Nanobody variants against Escherichia coli YcfP

The target is the UPF0227 protein YcfP from Escherichia coli.

Target sequence: MIIYLHGFDSNSPGNHEKVLQLQFIDPDVRLISYSTRHPKHDMQHLLKEVDKMLQLNVDERPLICGVGLGGYWAERIGFLCDIRQVIFNPNLFPYENMEGKIDRPEEYADIATKCVTNFREKNRDRCLVILSRNDEALNSQRTSEELHHYYEIVWDEEQTHKFKNISPHLQRIKAFKTLG

Starting nanobody, numbered sequentially along the chain: EVQLVESGGGVVQPGGSLRLSCAASGFTLSDYFAAWYRQAAGIERELIASIFPDGITIYVDSVKGRFTISRDNSENTMYLQMNSLRAEDTGLYYCARLGFDPGRPDYWGQGTLVTVSS

Computed backbone of the complex, before any changes:
């Protein structure tokens, strides 16, 4: 089972592209839709949906994946639910990057203080990070500096922030899913 | 009426090649995600290759480097070029159109049989 979390204001074609690409690793891919605009509500919704999927799941090695804001949530929800994560161009600073885009960006500060202090040390090696050098929306060097002490960083030379084509990384993602 | 019609299956020796065709009618093939699935005896249909509206192609590891999916938009037809065929490639090959539900085909062809035997 692979769970996929979309990015900020994603669209149906972009979500279908990711789901289809992930189905080359595992036929059981599940997209969770969430608002992207209501951080505290989104957290509760994602936790509830992932918990329901895990209760019925027979896969001993489930995976949660996400792009951009979906990468932010995949790391945190994956840690809280004890499932490994693969994140693409994650938005690690949504309290900064979502300002002016949503009504209550300060809710991310509360969420960050709840998990940030110790969670990456406990989540060491349980997350694979794939970063675009050409990320036009986020500072990929800053993301690498934040995460490289905890997680493997893989660089992509072709993709933009939305990471339309994940297919070059599918073999690595499959290996990461199966090694646990 | 939406239709998908596969052709080009047959009997081939190991190491041989086949080219499958999927003729689409009732819709524009390049507006949709399209895929090839394979079904061996007693097994569920498995996704093996896909082509996106923008032309991105993806393959499962077992066929990567041997199979090539392509599309001719002027003929509204999708193809699967299969090279270096192996006994485990034997099966019924289906083309499919993916609908608005993520990763779910909404239309299938009838299938074309590929048999790889010495």
């Amino acid at each position: 089972m692979i769970i996929y979390l979309h990015g900020f204001d994603s669209n149906s074609p972009g979500n279908h592209e990711k789901v289809l690409q992930l189905q080359f690793i595992d036929p059981d891919v599940r997209l969770i839709s969430y608002s992207t605009r209501h951080p505290k509500h989104d957290m509760q919704h994602l936790l509830k949906e992932v918990d329901k999927m895990l209760q019925l799941n027979v896969d001993e090695r489930p995976l949660i994946c996400g792009v951009g804001l979906g990468g932010y949530w995949a790391e945190r929800i994956g840690f809280l639910c004890d499932i490994r994560q693969v994140i693409f161009n994650p938005n690690l600073f949504p309290y900064e990057n979502m300002e002016g885009k949503i009504d209550r960006p300060e809710e991310y500060a509360d969420i960050a203080t709840k998990c940030v202090t110790n969670f990456r040390e406990k989540n060491r090696d349980r997350c694979l990070v794939i970063l675009s050098r050409n990320d036009e929306a986020l500072n990929s060097q800053r993301t690498s500096e934040e995460l490289h002490h905890y997680y493997e960083i893989v660089w992509d030379e072709e993709q933009t922030h939305k990471f339309k084509n994940i297919s070059p990384h599918l073999q690595r993602i499959k290996a990461f899913k199966t090694l646990g | 009426e939406v239709q998908l019609v596969e052709s080009g299956g047959g009997v081939v020796q190991p190491g041989g090649s086949l080219r499958l065709s999927c003729a689409a009618s009732g819709f524009t093939l390049s507006d949709y995600f399209a895929a090839w699935y394979r079904q061996a005896a007693g097994i569920e249909r498995e996704l093996i290759a896909s082509i996106f509206p923008d032309g991105i192609t993806i393959y499962v590891d077992s066929v990567k480097g041997r199979f090539t999916i392509s599309r001719d938009n002027s003929e509204n037809t999708m193809y699967l070029q299969m090279n270096s065929l192996r006994a485990e490639d034997t099966g019924l090959y289906y083309c499919a159109r993916l609908g608005f539900d993520p990763g779910r085909p909404d239309y299938w062809g009838q299938g074309t049989l590929v048999t790889v035997s010495s």

All structures and changes in binding described here come from computation, and none has been measured.

The first design carries G103T in CDR3, and predicted binding is improved. The starting nanobody cannot be placed reliably on the target, whereas Thr103 now makes a backbone hydrogen bond with target Gln23. Threonine is less flexible than glycine, so it may help by steadying the loop. This design becomes the current lead.

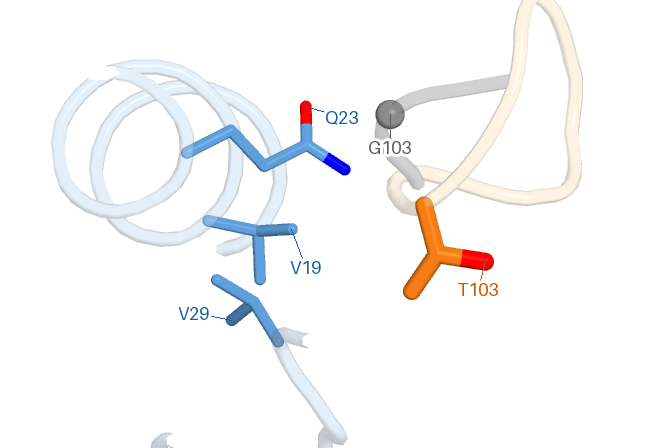
G103T, with the old residue in gray, the new side chain in orange and target Val19, Gln23 and Val29 in blue. Throughout, dashed lines are the polar contacts of just the one model drawn; the discussion ignores those that don't recur across predictions.

Combining I58L in CDR2 with P102D in CDR3 sharply reduces predicted binding. In the current lead, Ile58 rests against target Gln21, Phe24 and Ser167, and Pro102 against target His16 and Val19. The variant has no dependable placement. Reshaping the first contact or putting a charge into the second could be responsible, and neither mutation is kept.

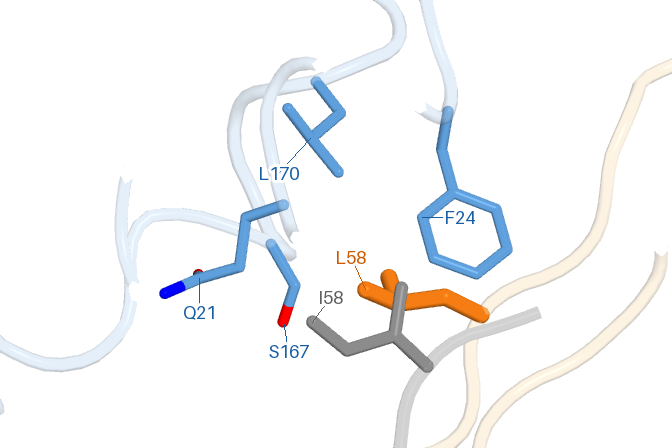
I58L beside target Gln21, Phe24, Ser167 and Leu170.

With I56Y in CDR2 and F100Q in CDR3, the modelled interface improves. Ile56 lies against target Lys164 and Asn165, while Tyr56 keeps the Asn165 contact and hydrogen-bonds to Asn165 and Ser167. Gln100 only grazes target His16, giving up the backbone hydrogen bond of Phe100, and binder Pro102 now reaches target Leu31. The new polar bonds are a plausible source of the gain, though the mutations are not tested separately. Both enter the current lead.

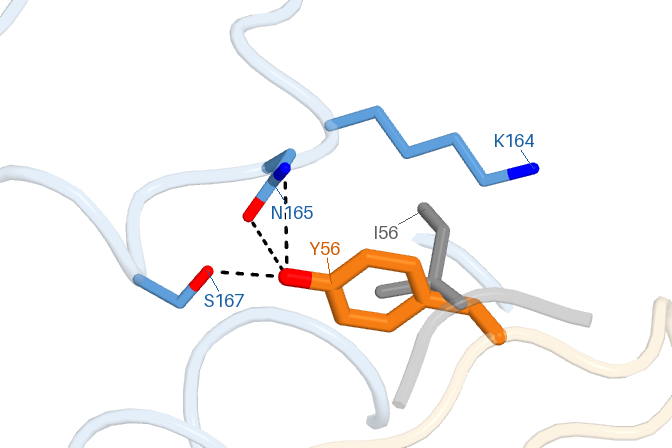
I56Y near target Lys164, Asn165 and Ser167.

Next come G99Y and T103N, both in CDR3, and predicted binding is greatly reduced. Gly99 and Thr103 make backbone hydrogen bonds with target His16 and Gln23 respectively, but the variant finds no settled position. A bulky ring in place of glycine, or the loss of threonine's branching, may distort the loop that presents those bonds. The current lead stays.

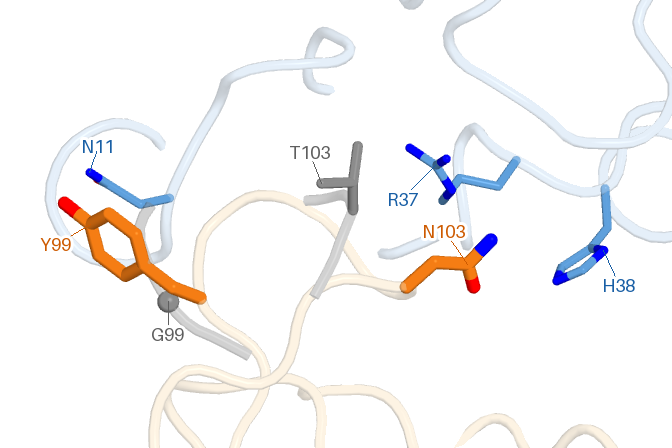
G99Y and T103N with target Asn11, Arg37 and His38, the old binder overlaid on the new pose.

The CDR2 pair Y56I and I58L makes the modelled interface deteriorate severely. Isoleucine lacks the hydroxyl that Tyr56 can offer target Asn165 and Ser167, and leucine alters the shape facing target Gln21 and Phe24. No reliable complex emerges, and the pair is dropped. The earlier P102D design also combines Ile56 with Leu58, so its result need not be due to the aspartate.

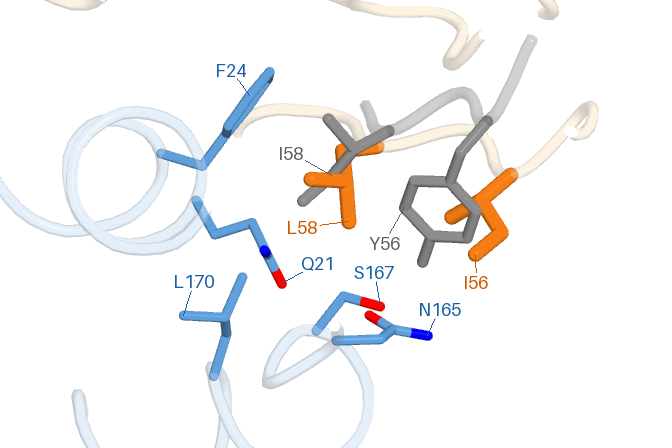
Y56I and I58L among target Gln21, Phe24, Asn165 and Ser167.

For F33S in CDR1 together with D101T in CDR3, predicted binding is strongly reduced. Phe33 covers target Pro13, His16, Glu17 and Leu20, whereas Asp101 only brushes His16. The variant's placement is uncertain. Losing the broad aromatic surface seems the likelier cause, although Asp101 could matter to loop shape. Neither mutation is carried forward.

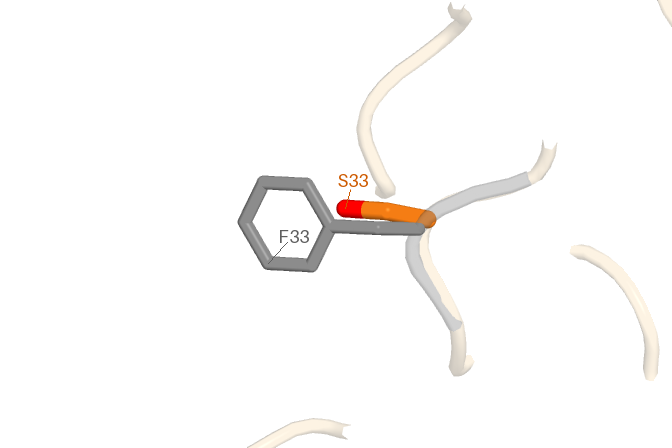
F33S with the old binder overlaid on the new pose, and no target residue near enough to draw.

I58L on its own reduces predicted binding. Leu58 still meets target Gln21 and Phe24 but no longer Ser167. Its neighbours shift too: binder Ser50 loses target Leu20 and Phe24, Phe52 loses target Gln21, and both Phe52 and Tyr56 pick up target Lys164. Moving the side chain's branch point appears to ease CDR2 off the helix, so Ile58 stays. The milder loss than with Y56I added suggests that Tyr56 helps in this background.

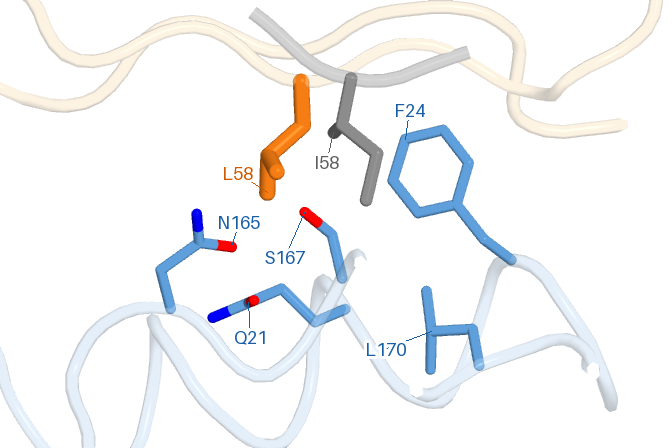
I58L with target Gln21, Phe24, Asn165, Ser167 and Leu170.

When Y56H in CDR2 is paired with P102L in CDR3, predicted binding is much reduced. The shorter histidine may not reproduce tyrosine's bonds to target Asn165 and Ser167. Leucine remains hydrophobic but lacks the rigid ring that Pro102 sets against target His16, Val19 and Leu31. Without a trustworthy model of the complex, both explanations remain open, and the current lead stands.

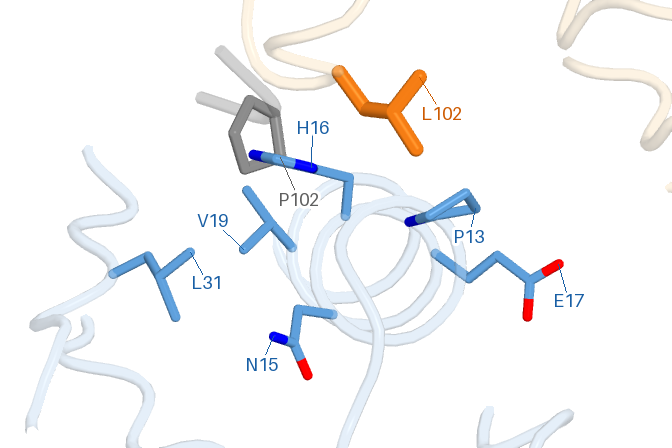
P102L near target His16, Val19 and Leu31.

F33L in CDR1 with S50F in CDR2 leaves predicted binding about unchanged. The nanobody, however, sits differently. In the current lead, Phe33 and Ser50 share target Leu20, with Ser50 also touching Phe24. Here Leu33 meets target Met43, and Phe50 meets target Leu47 and Leu80. The tie therefore says little about how these side chains suit the original site, and the design is not adopted.

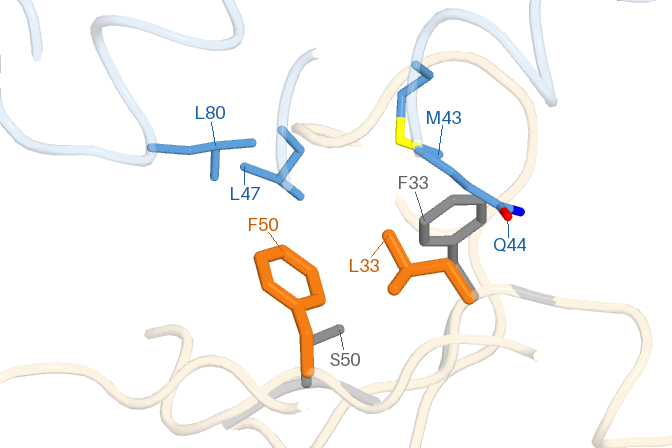
F33L and S50F with target Met43, Gln44, Leu47 and Leu80, the old binder overlaid on the new pose.

The next design has F52Y in CDR2 and T103L in CDR3, and the modelled interface deteriorates badly. Phe52 normally lies along target Glu17, Leu20 and Gln21, and Thr103 has its backbone bond with Gln23. The variant cannot be docked with confidence. An added hydroxyl may fit poorly against the helix, or leucine may unsettle CDR3. Both are set aside.

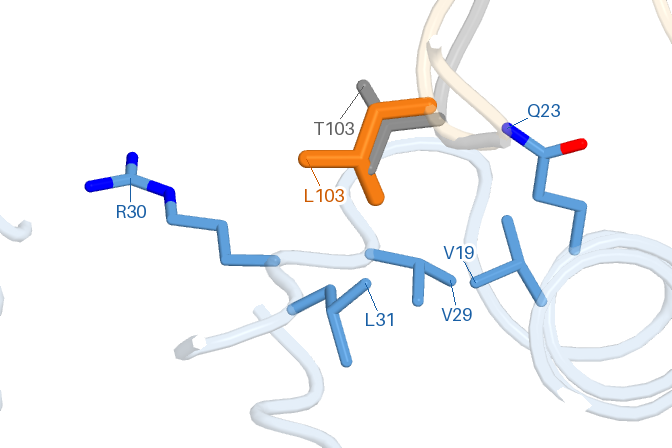
T103L beside target Val19, Gln23, Val29, Arg30 and Leu31.

The single CDR2 mutation I58D brings a large reduction in predicted binding. Ile58 covers target Phe24 and the adjacent Gln21 and Ser167, and with aspartate no convincing arrangement remains. Burying a short, charged side chain beside an aromatic ring probably costs too much in lost hydration. The current lead keeps isoleucine.

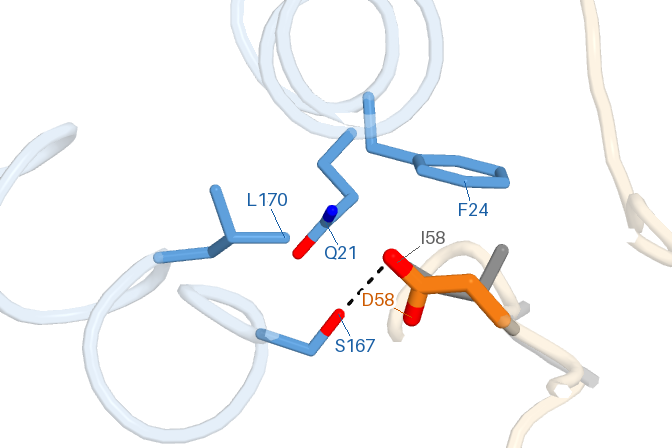
I58D facing target Gln21, Phe24, Ser167 and Leu170.

With L98Y in CDR3, predicted binding is improved. Leu98 touches target His16 and Leu20, while Tyr98 keeps Leu20 and hydrogen-bonds to Gln23. Binder Pro102 also gains a backbone bond with Gln23. These gains apparently outweigh the lost bond from Gly99 to target His16 and the lost contacts of Ser50 with target Leu20 and Pro102 with target Leu31. Tyrosine seems to suit a spot where a hydrophobic side chain adjoins an amide. This is the new current lead.

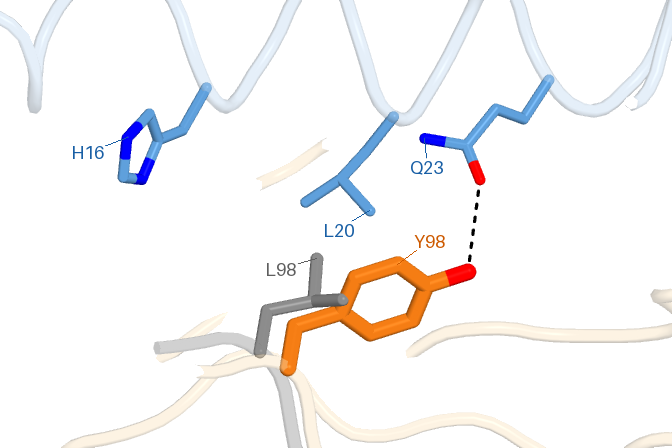
L98Y with target His16, Leu20 and Gln23.

F33R in CDR1 reduces predicted binding steeply. Phe33 lies over target His16, Glu17 and Leu20, and the arginine variant has no well-defined position. Although Glu17 might seem to invite a positive charge, the site appears to depend more on nonpolar cover. Phe33 is retained.

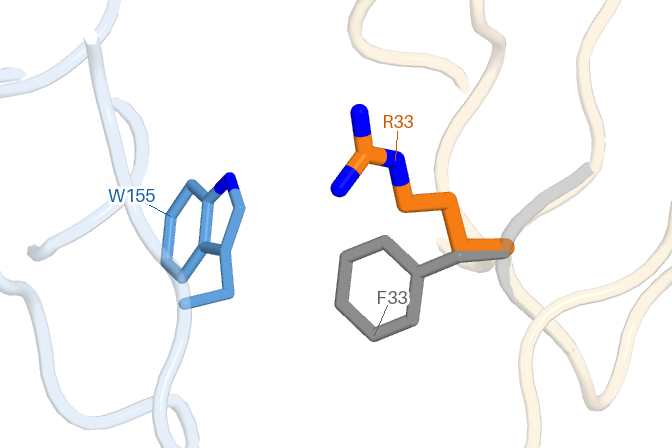
F33R near target Trp155, the old binder overlaid on the new pose.

After F33V in CDR1 and I58F in CDR2, the modelled interface deteriorates greatly. Valine offers less surface than Phe33 to target His16, Glu17 and Leu20, while phenylalanine adds bulk where Ile58 meets target Phe24. The resulting placement is unreliable. The F33R result makes position 33 suspect, but this pair does not isolate it. The current lead is unaltered.

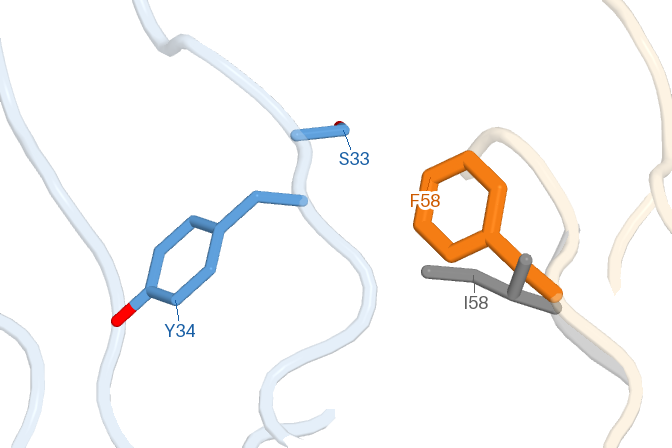
I58F with target Ser33 and Tyr34, the old binder overlaid on the new pose.

Two CDR2 mutations, S50M and Y56I, slightly improve predicted binding. Ser50 touches only target Phe24, whereas the longer, nonpolar Met50 spans Leu20 and Phe24. Ile56 gives up tyrosine's hydrogen bonds and just skims target Asn165. Binder Phe33, Phe52 and Val60 also lose contact with target His16, Leu20 and Phe24 respectively. Better filling by methionine may narrowly offset these losses, though it is not tested alone. Both mutations pass into the current lead.

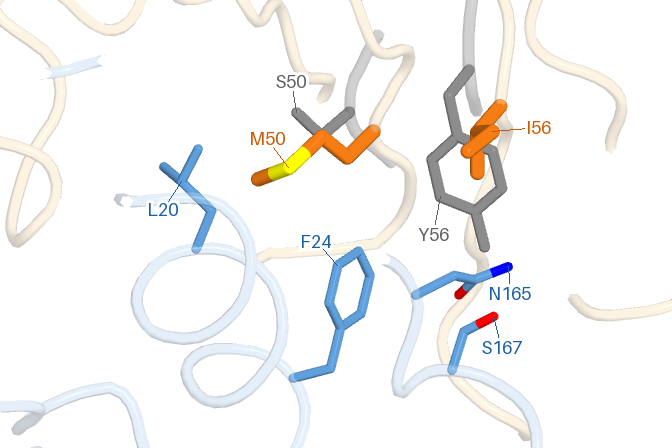
S50M and Y56I with target Leu20, Phe24, Asn165 and Ser167.

With I58F alone, predicted binding is essentially unchanged. Phe58 meets the same target residues as isoleucine: Gln21, Phe24 and Ser167. Binder Phe52 regains target Leu20, but binder Asp54 loses its salt bridge to target Lys164 and approaches the similarly charged Glu17. The extra packing and poorer electrostatics may cancel. Ile58 remains in the current lead.

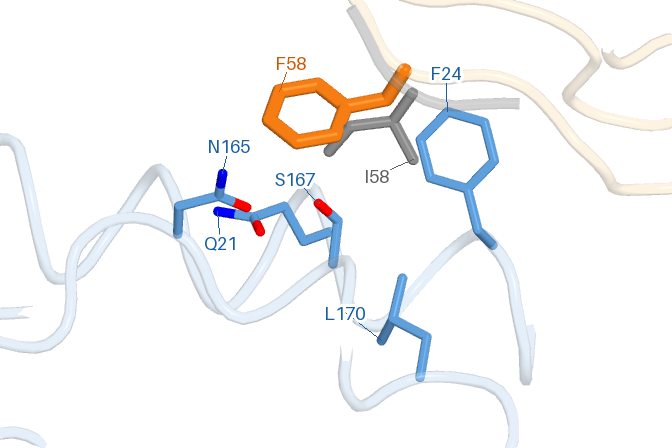
I58F beside target Gln21, Phe24, Asn165, Ser167 and Leu170.

Pairing F52L with I58F in CDR2 reduces predicted binding. Phe52 contacts target Glu17 and Gln21, but Leu52 reaches only Glu17, and binder Phe33 trades target Glu17 for His16. Phe58 keeps its position's contacts, and Asp54 again exchanges its salt bridge for a like-charge neighbour. Since I58F alone is neutral, the loss points to F52L, probably because leucine covers less of the helix. The pair is not kept.

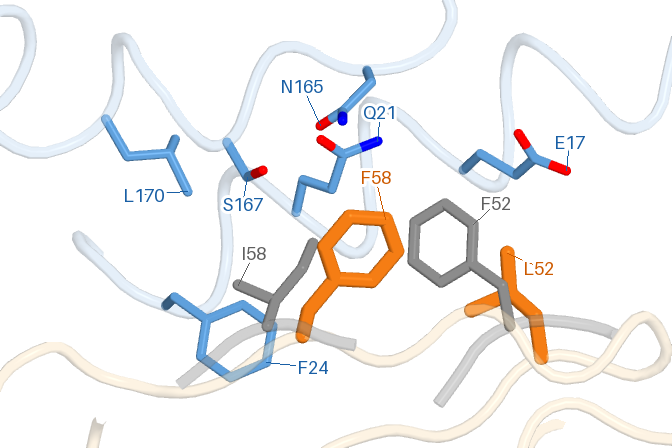
F52L and I58F with target Glu17, Gln21, Phe24 and Ser167.

The best design of the series carries S50M, L98Y, F100Q and G103T, with position 56 back at isoleucine. Its predicted binding is greatly improved over the start, and its interface is modelled with moderate confidence.

Final sequence: EVQLVESGGGVVQPGGSLRLSCAASGFTLSDYFAAWYRQAAGIERELIAMIFPDGITIYVDSVKGRFTISRDNSENTMYLQMNSLRAEDTGLYYCARYGQDPTRPDYWGQGTLVTVSS

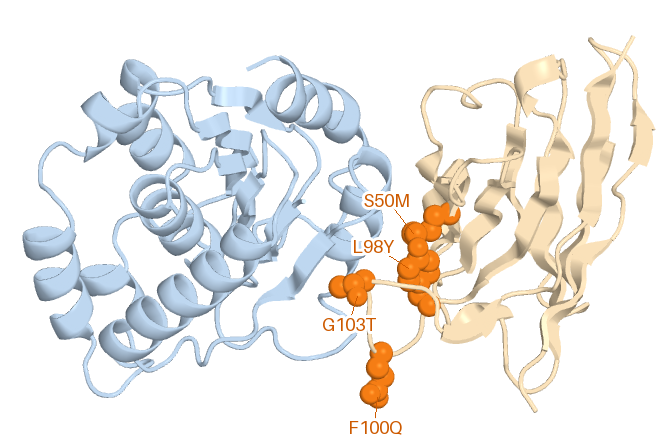
The whole final complex, with the target pale blue, the binder pale orange and side chains that differ from the start as orange spheres.

The predictions favor a binder that lays hydrophobic side chains along the target helix from His16 to Phe24. On the binder, that means phenylalanine at positions 33 and 52, Met50 across target Leu20 and Phe24, and framework Leu47 against target Gln23 and Phe24. Position 58 prefers a nonpolar residue that also reaches target Ser167, such as isoleucine or, in the final background, phenylalanine.

Around this core, the models favor polar links from Asp54 to target Lys164 and from Tyr98 to target Gln23, with backbone bonds from Gln100 to target His16 and from Pro102 to target Gln23. Threonine is preferred to glycine at 103, while position 56 accepts tyrosine or isoleucine depending on its neighbours. The predictions argue against arginine at 33, aspartate at 58 and leucine at 52 or 58. Small residues at 33 and replacements for Gly99, Pro102 or Thr103 also look risky, although that evidence comes only from paired mutations.